# Tuning a nanobody interface, mutation by mutation

The target is a NadR/Ttd14 AAA domain-containing protein from Bacteroidota.

Target sequence: MIEKQIYVITGGPGFGKTLIVEELRQLGYNCSKEFARDLILSEQESGGEVLPWKNPKLFQQNILQKRVAFFDSVPAGASAFADRGIPDQLAFARYRGFGTPEILSEYSQKYRYAPLVFVTPPWPEIFVNDSIRTETFEEACRIHEIVVETYISLNYQIIELPLLPLKLRTKYLLENLLNFENDAN

Starting nanobody, numbered sequentially rather than by an antibody scheme: QVQLQESGGGLVQAGGSLRLSCAASGSISSFNMMGWYRQAPGKQRELVAAILREGDPLYANSVKGRFTISRDNAANTVYLQMNSLKPEDTAVYYCNVSKERFIRLGNGYWGQGTQVTVSS

Modelled complex:
């Protein structure tokens, strides 16, 4: 049987990932939520403390559970896009000085995404972005580098999306996926 | 159930053009992906061009800029315009329509194929 293929879309914060994922969703693709961002928003709105800077362990546990649930929700032989993946949790832990938590390393090996990972590269002209992002451009670039390094260390192939208007970025992504799926047949 | 029939294949000299047609026995408007595939002798079948119900056409790198996929939902027909043909384009060309949006599932309906032979 053909295994499921879940393609991760990632990169540093504020480089246009949300728009690409939303366009893919509008085209009818199965796309995950951005679970970390959603949890931060809901906790801030409710006055909760399950935040990466207040309770990082519980925050990571919640996000891991949601990412595993999404992974498992994709049927055998089907395909989907993940708005960030479990390896992103490793990358953010490294960025914040928490090292490489063993459970995140274990789950990153156990739950394998499709070999191609799409990244939105640093792009100063569009960086600013939304009300929950407090990183400077320089911090976002550093996070981006750690995210990319983390996926490479797990033997994923990085496909960097071009600095082009949204529809052309999405077309580039889909054509790379098409050519990858041709080769995997 | 939908049946697909390809036509328009044949022998052409390198640099020439052909237009393939894929006529469906029923409506294709509800399918999410329509595509043209090809299989050369001893090779795996590969997607050449695809068109999503709501999206722009997508092309394999080997044909981009030379081939154009289109569809006519009223005529229940999918087309492939092939220009600047090369000997390596020689293959049996198959039409496919599918409810899926990824090529690897192999779901949907296939035609019987039409031979394209490009001579040097």
């Amino acid at each position: 049987m053909i295994e499921k293929q879940i393609y991760v879309i990632t990169g540093g914060p504020g480089f246009g990932k949300t728009l690409i994922v939303e366009e893919l969703r509008q085209l009818g693709y199965n796309c995950s939520k951005e679970f970390a961002r959603d949890l931060i928003l809901s906790e801030q709105e409710s006055g909760g403390e399950v935040l990466p800077w207040k309770n990082p362990k519980l925050f990571q546990q919640n996000i891991l559970q949601k990412r595993v649930a999404f992974f498992d929700s994709v049927p055998a032989g089907a395909s989907a896009f993940a708005d960030r993946g479990i390896p992103d949790q490793l990358a953010f832990a490294r960025y914040r000085g928490f090292g490489t938590p063993e459970i995140l390393s274990e789950y990153s090996q156990k739950y394998r995404y499709a070999p191609l990972v799409f990244v939105t590269p640093p792009w100063p002209e569009i960086f600013v972005n939304d009300s929950i992002r407090t990183e400077t451009f320089e911090e976002a670039c550093r996070i981006h580098e750690i995210v990319v390094e983390t996926y490479i260390s797990l033997n994923y192939q990085i496909i960097e999306l071009p600095l082009l208007p949204l529809k052309l970025r999405t077309k580039y992504l889909l054509e790379n996926l098409l050519n990858f799926e041709n080769d995997a047949n | 159930q939908v049946q697909l029939q390809e036509s328009g294949g044949g022998l052409v000299q390198a640099g020439g053009s052909l237009r393939l047609s894929c006529a469906a026995s029923g409506s294709i408007s509800s399918f999410n992906m329509m595509g043209w595939y090809r299989q050369a002798p001893g090779k795996q079948r590969e997607l050449v061009a695809a068109i999503l119900r709501e999206g722009d056409p997508l092309y394999a790198n080997s044909v981009k800029g030379r081939f154009t996929i289109s569809r006519d939902n009223a005529a229940n027909t999918v087309y492939l315009q092939m220009n600047s043909l090369k000997p390596e384009d020689t293959a049996v060309y198959y039409c496919n329509v599918s409810k899926e949006r990824f090529i690897r599932l192999g779901n949907g309906y296939w035609g019987q194929g039409t031979q394209v032979t490009v001579s040097s």

All structures and binding outcomes here come from computation, not from measurement.

## Step 1: R104S

Arg104, in the binder's CDR3 loop, hydrogen-bonds to target Ser79 and the backbones of Glu3, Gly77 and Ala78, and rests against Gln5 and Glu181.

With serine here, the design underperforms in silico and has no reliably placed complex. Serine is probably too short to replace arginine's far-reaching hydrogen bonds. The starting sequence remains the working design.

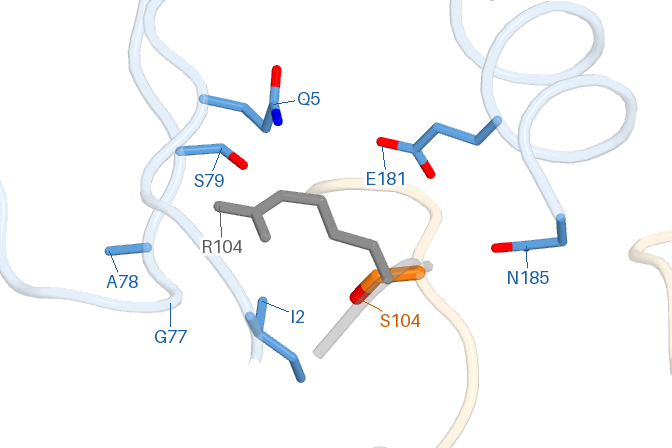
R104S near target Gln5, Gly77, Ala78, Ser79 and Glu181, with the old side chain gray, the new one orange and target residues blue. The close-ups each come from a single predicted structure, whose polar contacts are dashed; the text goes by what most predictions agree on, which may be fewer bonds.

## Step 2: L52V

Leu52 in CDR2 leans on target Tyr29. Shortening it to valine leaves predicted binding about the same, and leucine stays. Val52 only grazes the tyrosine, which suggests that this contact contributes little.

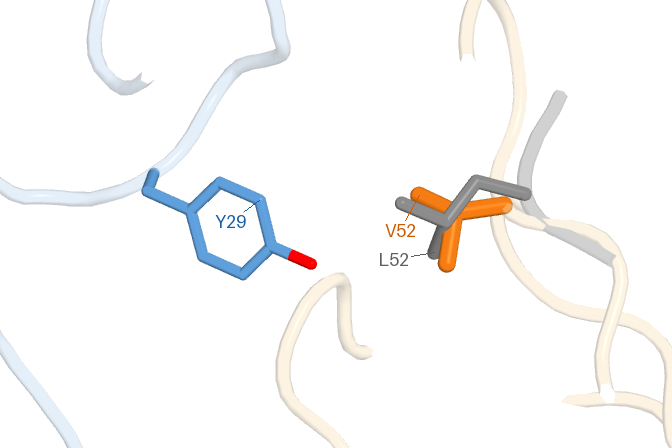
L52V beside target Tyr29.

## Step 3: F102H

Phe102 in CDR3 sits among target Tyr7, Tyr29, Ser79, Phe81 and Leu177. The histidine variant is a poorer predicted binder and is dropped.

His102 makes no lasting contact, and binder Arg104 loses its hydrogen bond to target Ser79. This largely aromatic pocket probably suits a nonpolar ring better than a smaller, polar one.

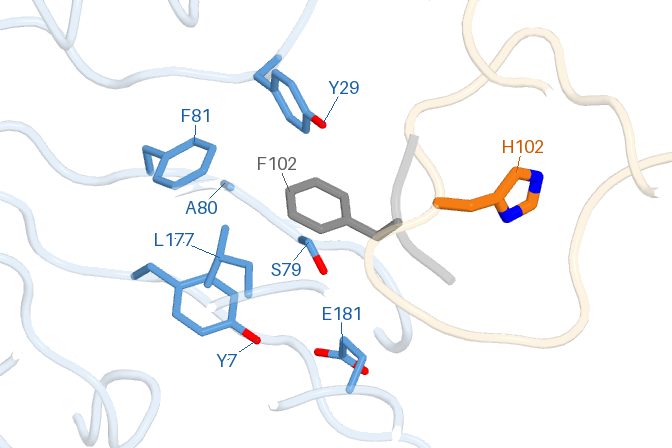
F102H among target Tyr7, Tyr29, Phe81 and Leu177.

## Step 4: I103L

Ile103 in CDR3 touches target Glu181. Its isomer leucine comes out level in the prediction and is not adopted. Leu103 lies against Leu177 and Leu178 on a target helix, apparently trading one contact for others of similar worth.

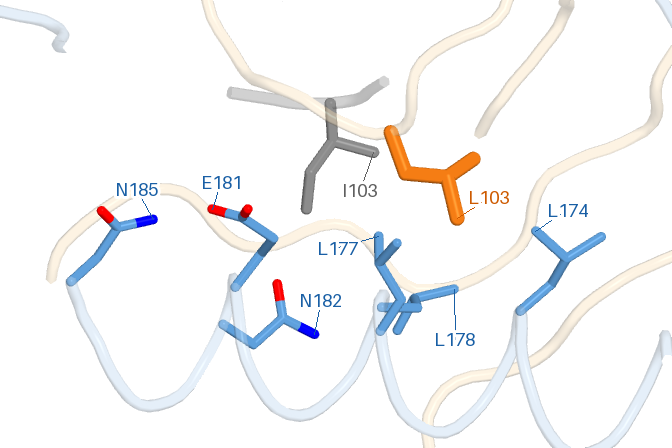
I103L beside target Leu177, Leu178 and Glu181.

## Step 5: R101H

Arg101 in CDR3 hydrogen-bonds to the backbone of target Leu27 and lies across Gly28 and Tyr29. Histidine makes no real difference to predicted binding, so the working design is unchanged.

His101 keeps those contacts and adds hydrogen bonds with target Gly28 and Tyr29. Losses nearby may offset them: binder Ile103 leaves target Glu181, and binder Arg104 drops its bond to Ser79.

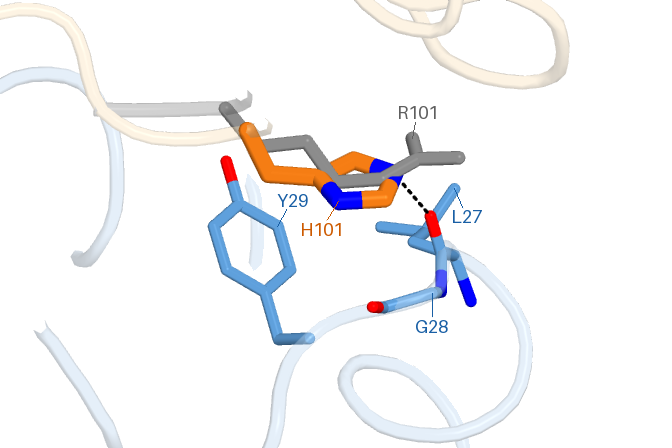
R101H next to target Leu27, Gly28 and Tyr29.

## Step 6: E54K

Glu54 in CDR2 only brushes target Leu27, and lysine reverses its charge. The variant is predicted to bind far more weakly and is discarded.

Its placement on the target is uncertain, and the faint original contact cannot explain so large a drop. Longer-range electrostatics may be involved.

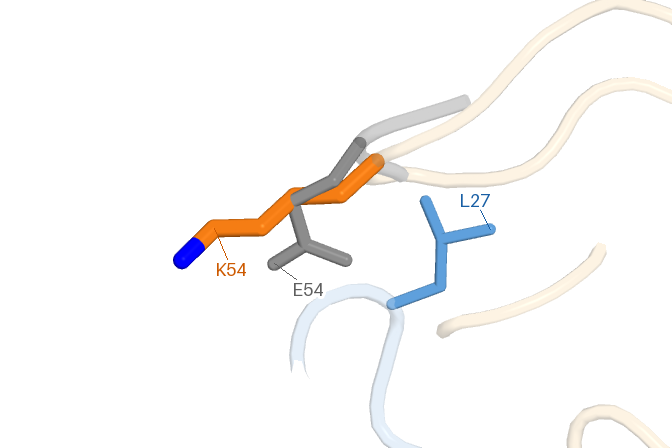
E54K near target Leu27, with the variant laid onto the earlier design's pose.

## Step 7: R101G

This mutation removes the binder's Arg101 side chain from its place along target Leu27, Gly28 and Tyr29. The variant comes out ahead in the prediction and becomes the working design.

Gly101 forms a backbone-to-backbone hydrogen bond with target Leu27. Binder Asn32 now touches Leu27 too, and binder Leu58 reaches target Lys171. Meanwhile, binder Leu52 leaves target Tyr29, and Phe102 leaves target Tyr7 and Ser79. Shedding the arginine may let the loop settle differently, though these mixed changes give no clear cause.

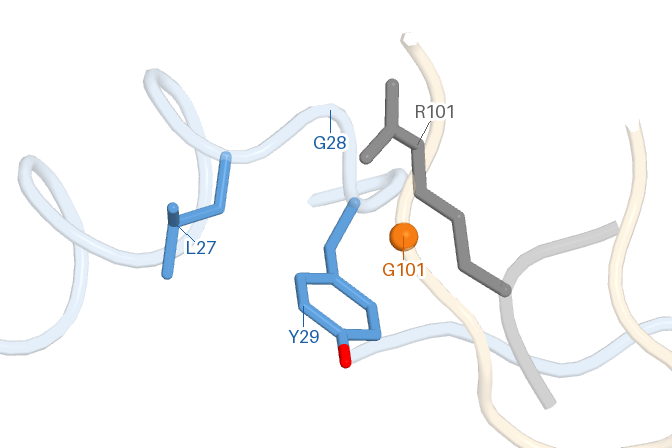
R101G alongside target Leu27, Gly28 and Tyr29.

## Step 8: L58N+I103L

Leu58 in CDR2 rests on target Lys171, Leu174 and Glu175. Binder Ile103 now contacts target Tyr29, Ser79, Phe81, Leu177 and Glu181. Mutated together, they give a far poorer predicted binder, which is set aside.

No dependable binding mode emerges. Polar asparagine may be a poor substitute for leucine against the helix. However, I103L was neutral only when position 103 had different neighbours, so neither mutation can take the blame alone.

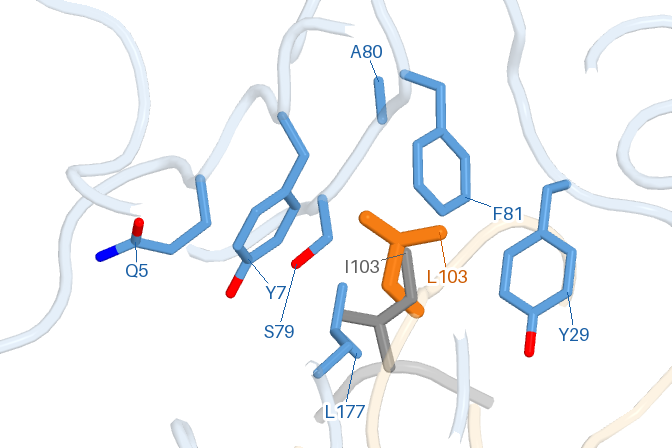
I103L among target Tyr29, Ser79, Phe81 and Leu177.

## Step 9: E54L

In the working design, binder Glu54 forms a salt bridge with target Lys167. The leucine variant comes out behind in the prediction, so glutamate stays.

Leu54 hydrogen-bonds to Lys167 through its backbone but cannot pair with the charge. That loss is a plausible cause, and it fits the steeper drop with positively charged lysine.

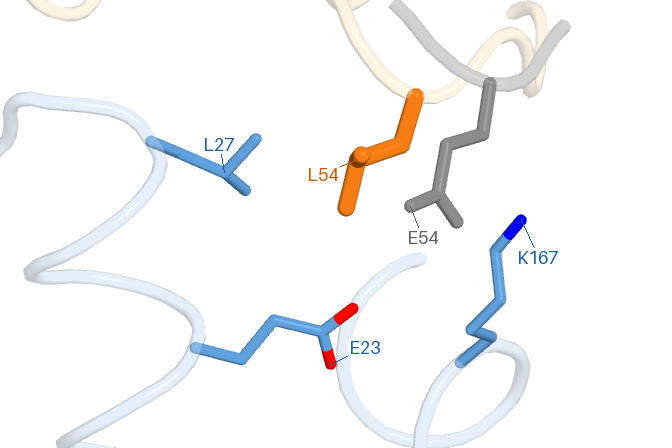
E54L near target Glu23, Leu27 and Lys167.

## Step 10: P57Y

Pro57 in CDR2 makes only glancing contact with target Lys171 and Glu175. Tyrosine ties with it in silico and is not kept.

The large ring merely skims Lys171, so it seems to add little. Elsewhere, binder Gln44 gains a backbone hydrogen bond to target Asn185, while binder Leu58 and Tyr59 lose their links to target Lys171 and Glu175, respectively.

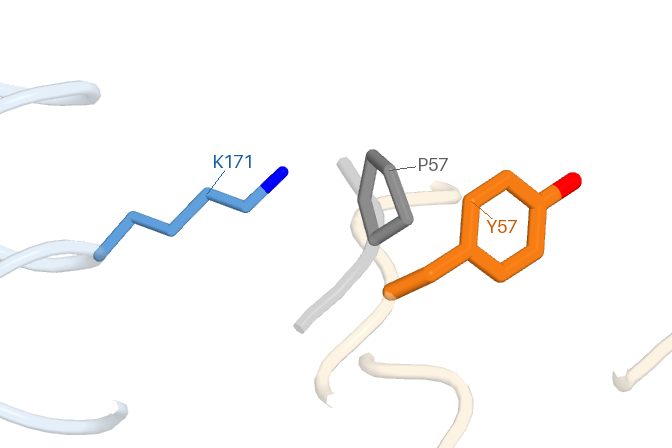
P57Y beside target Lys171.

## Step 11: G101L+I103F

Both CDR3 positions receive larger hydrophobic side chains. Beforehand, Gly101 bonds to the backbone of target Leu27, and Ile103 touches target Tyr29, Ser79, Phe81, Leu177 and Glu181. The pair is predicted to bind far more tightly, and both mutations enter the working design.

Leu101 covers target Gly28 and Tyr29, with a backbone hydrogen bond to Tyr29. Phe103 lies on target Leu177, Leu178 and Glu181, with a backbone hydrogen bond to Glu181. Between them, Phe102 gains target Tyr7, Ser79 and Ala80, although binder Asn32 leaves Leu27.

The three side chains seem to share the surface well, with the central ring in the pocket and a neighbour on either side. The credit belongs to the pair.

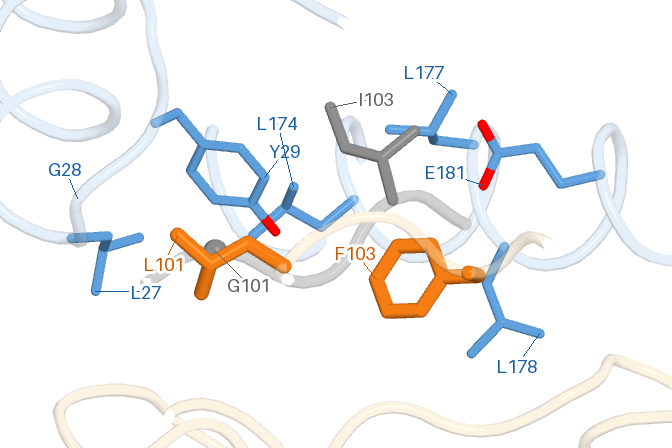
G101L+I103F with target Gly28, Tyr29, Leu177, Leu178 and Glu181.

## Step 12: D56L

Asp56 in CDR2 has no consistent contact with the target. Leucine outperforms it in silico and is carried forward.

Leu56 settles against target Lys171, and binder Leu52 and Glu54 both gain contact with target Leu27. Lysine has a long hydrocarbon stem beneath its charged tip, which probably gives leucine a nonpolar surface to cover.

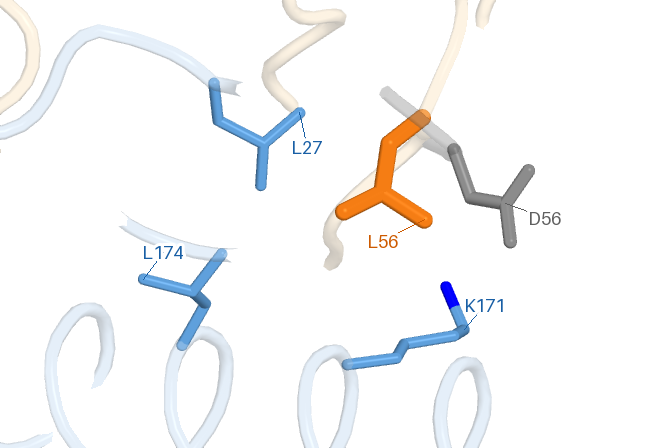
D56L near target Leu27, Lys171 and Leu174.

## Step 13: E54T+F102D

Binder Glu54 touches target Leu27, while Phe102 fills the pocket of target Tyr7, Tyr29, Ser79, Ala80, Phe81 and Leu177. The double mutant is predicted to bind more weakly and is dropped.

Thr54 still touches Leu27, but Asp102 gives up the pocket contacts and sits near the like-charged target Glu181. Binder Leu101 and Arg104 also lose hydrogen bonds to target Tyr29 and Ala78. Lost packing and charge repulsion are likely causes, though removing Glu54 may contribute.

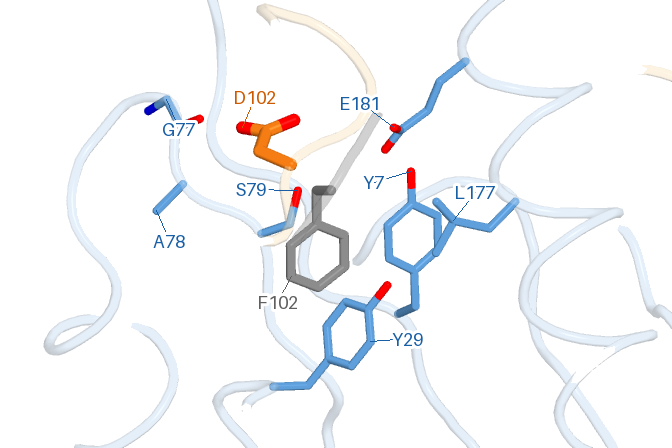
F102D among target Tyr7, Tyr29, Leu177 and Glu181.

## Step 14: L101K

Binder Leu101 lies over target Gly28 and Tyr29. With lysine, predicted binding is essentially unchanged, and leucine stays.

Lys101 keeps the backbone hydrogen bond to Tyr29, touches target Leu27 and Tyr29, and bonds to Leu27's backbone. The position seems tolerant, perhaps because part of its grip comes from the main chain.

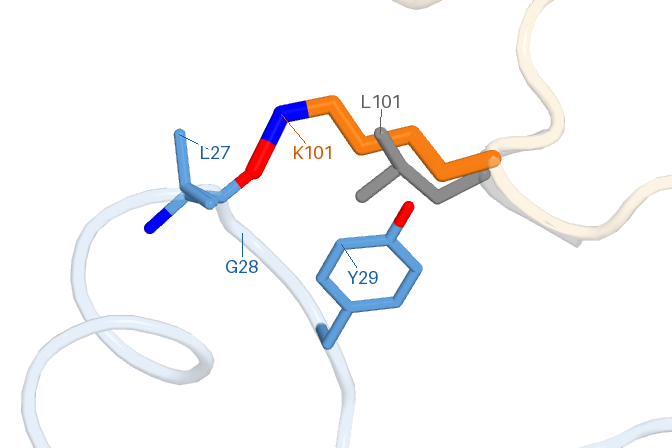
L101K beside target Leu27, Gly28 and Tyr29.

## Step 15: F103R

Binder Phe103 rests on target Leu177, Leu178 and Glu181. Arginine comes out far behind in the prediction and is rejected.

Arg103 forms a salt bridge with Glu181 and a hydrogen bond to the backbone of target Glu3, but abandons the leucines. Binder Leu101 and Phe102 lose some packing, and binder Glu54 ends up near the like-charged target Glu23. The new salt bridge apparently cannot repay the lost hydrophobic contact and the wider disturbance.

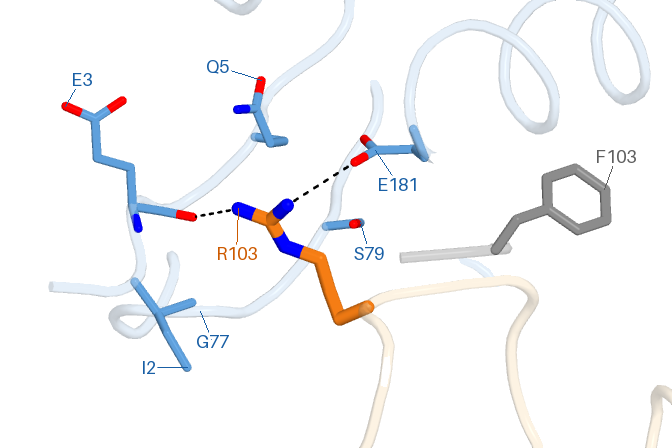
F103R near target Glu3, Gln5 and Glu181, with the old binder laid onto the new pose.

## Step 16: Y59H

Tyr59 in CDR2 hydrogen-bonds through its backbone to target Glu175. The histidine variant is an equivalent predicted binder, and tyrosine stays. His59 makes the same backbone bond, which probably explains why the swap matters so little.

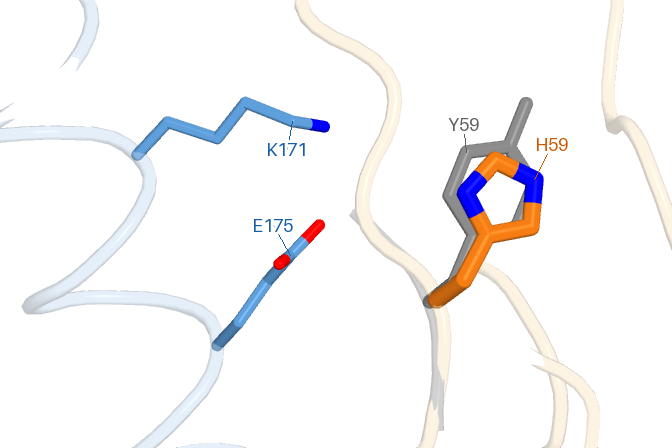
Y59H near target Lys171 and Glu175.

## Step 17: L58F+F102Y

Binder Leu58 sits on target Lys171, Leu174 and Glu175, and Phe102 occupies the aromatic pocket. With both enlarged, the design underperforms by a wide margin in silico and is discarded.

The complex is too uncertain for its contacts to be read. A ring at 58 could crowd the helix, or a hydroxyl at 102 could be costly to bury, but this step cannot separate the two.

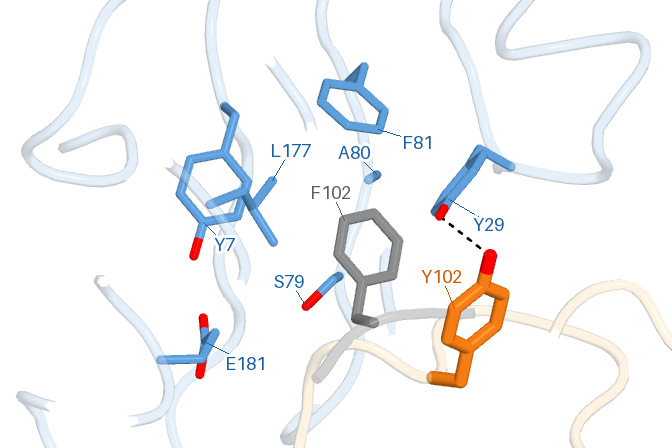
F102Y among target Tyr7, Tyr29, Phe81 and Leu177.

## Step 18: L52R+F102I

Binder Leu52 touches target Leu27, and Phe102 spans the pocket from target Tyr7 to Leu177. This pair is predicted to bind much more weakly and is not kept.

Arg52 lies against target Leu27 and Tyr29 and hydrogen-bonds to both, but Ile102 retains only Tyr29 and Ser79. Binder Phe103 loses its bond to target Glu181, and Arg104 lets go of target Gln5 and Ala78. An underfilled pocket may loosen the loop, although an effect of Arg52 cannot be excluded.

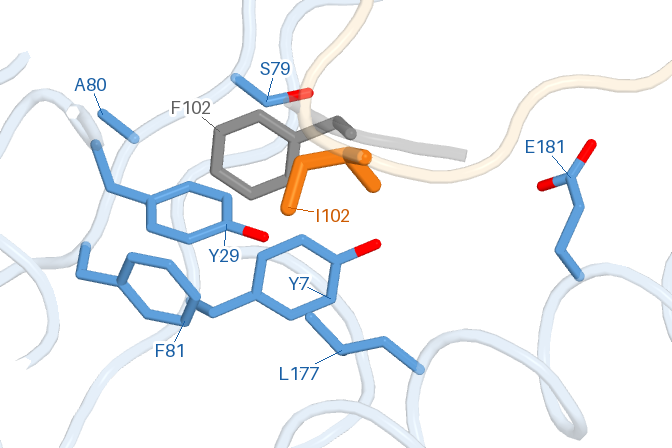
F102I among target Tyr7, Tyr29, Ser79 and Phe81.

## The final design

The best design comes from step 12 and carries D56L+R101L+I103F relative to the start. It is a far better predicted binder than the starting nanobody, with a confidently modelled interface.

Final sequence: QVQLQESGGGLVQAGGSLRLSCAASGSISSFNMMGWYRQAPGKQRELVAAILREGLPLYANSVKGRFTISRDNAANTVYLQMNSLKPEDTAVYYCNVSKELFFRLGNGYWGQGTQVTVSS

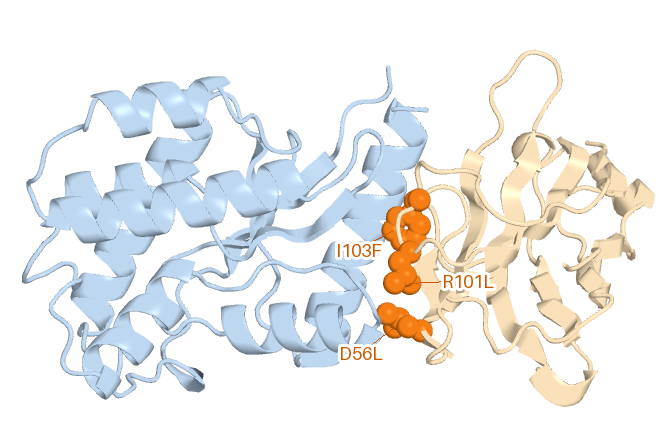
The final complex, with the target pale blue, the binder pale orange and side chains that differ from the start as orange spheres.

## What this target wants

The predictions favor a hydrophobic CDR3 centred on Phe102, in the pocket lined by target Tyr7, Tyr29, Phe81 and Leu177. Every design that replaces this ring falls behind, though only histidine is tested alone. Beside it, they favor a large nonpolar residue at 103, against target Leu177 and Leu178, and arginine at 104 to reach the backbone of the target's loops. Binder position 101 is more forgiving, with leucine and lysine doing about equally well.

In CDR2, the predictions favor leucine at 56 against target Lys171, and glutamate at 54. Leu58 also looks worth keeping, although it is only changed in pairs. Binder positions 52, 57 and 59 each tolerate the single mutation tried. Framework residues Leu47, Asn61 and Lys64 contact the target's C-terminal helix, but their importance is untested.

The changes to avoid, by these predictions, are a polar residue at 102, a short one at 104, a positive charge at 54, and trading hydrophobic packing at 103 for a salt bridge.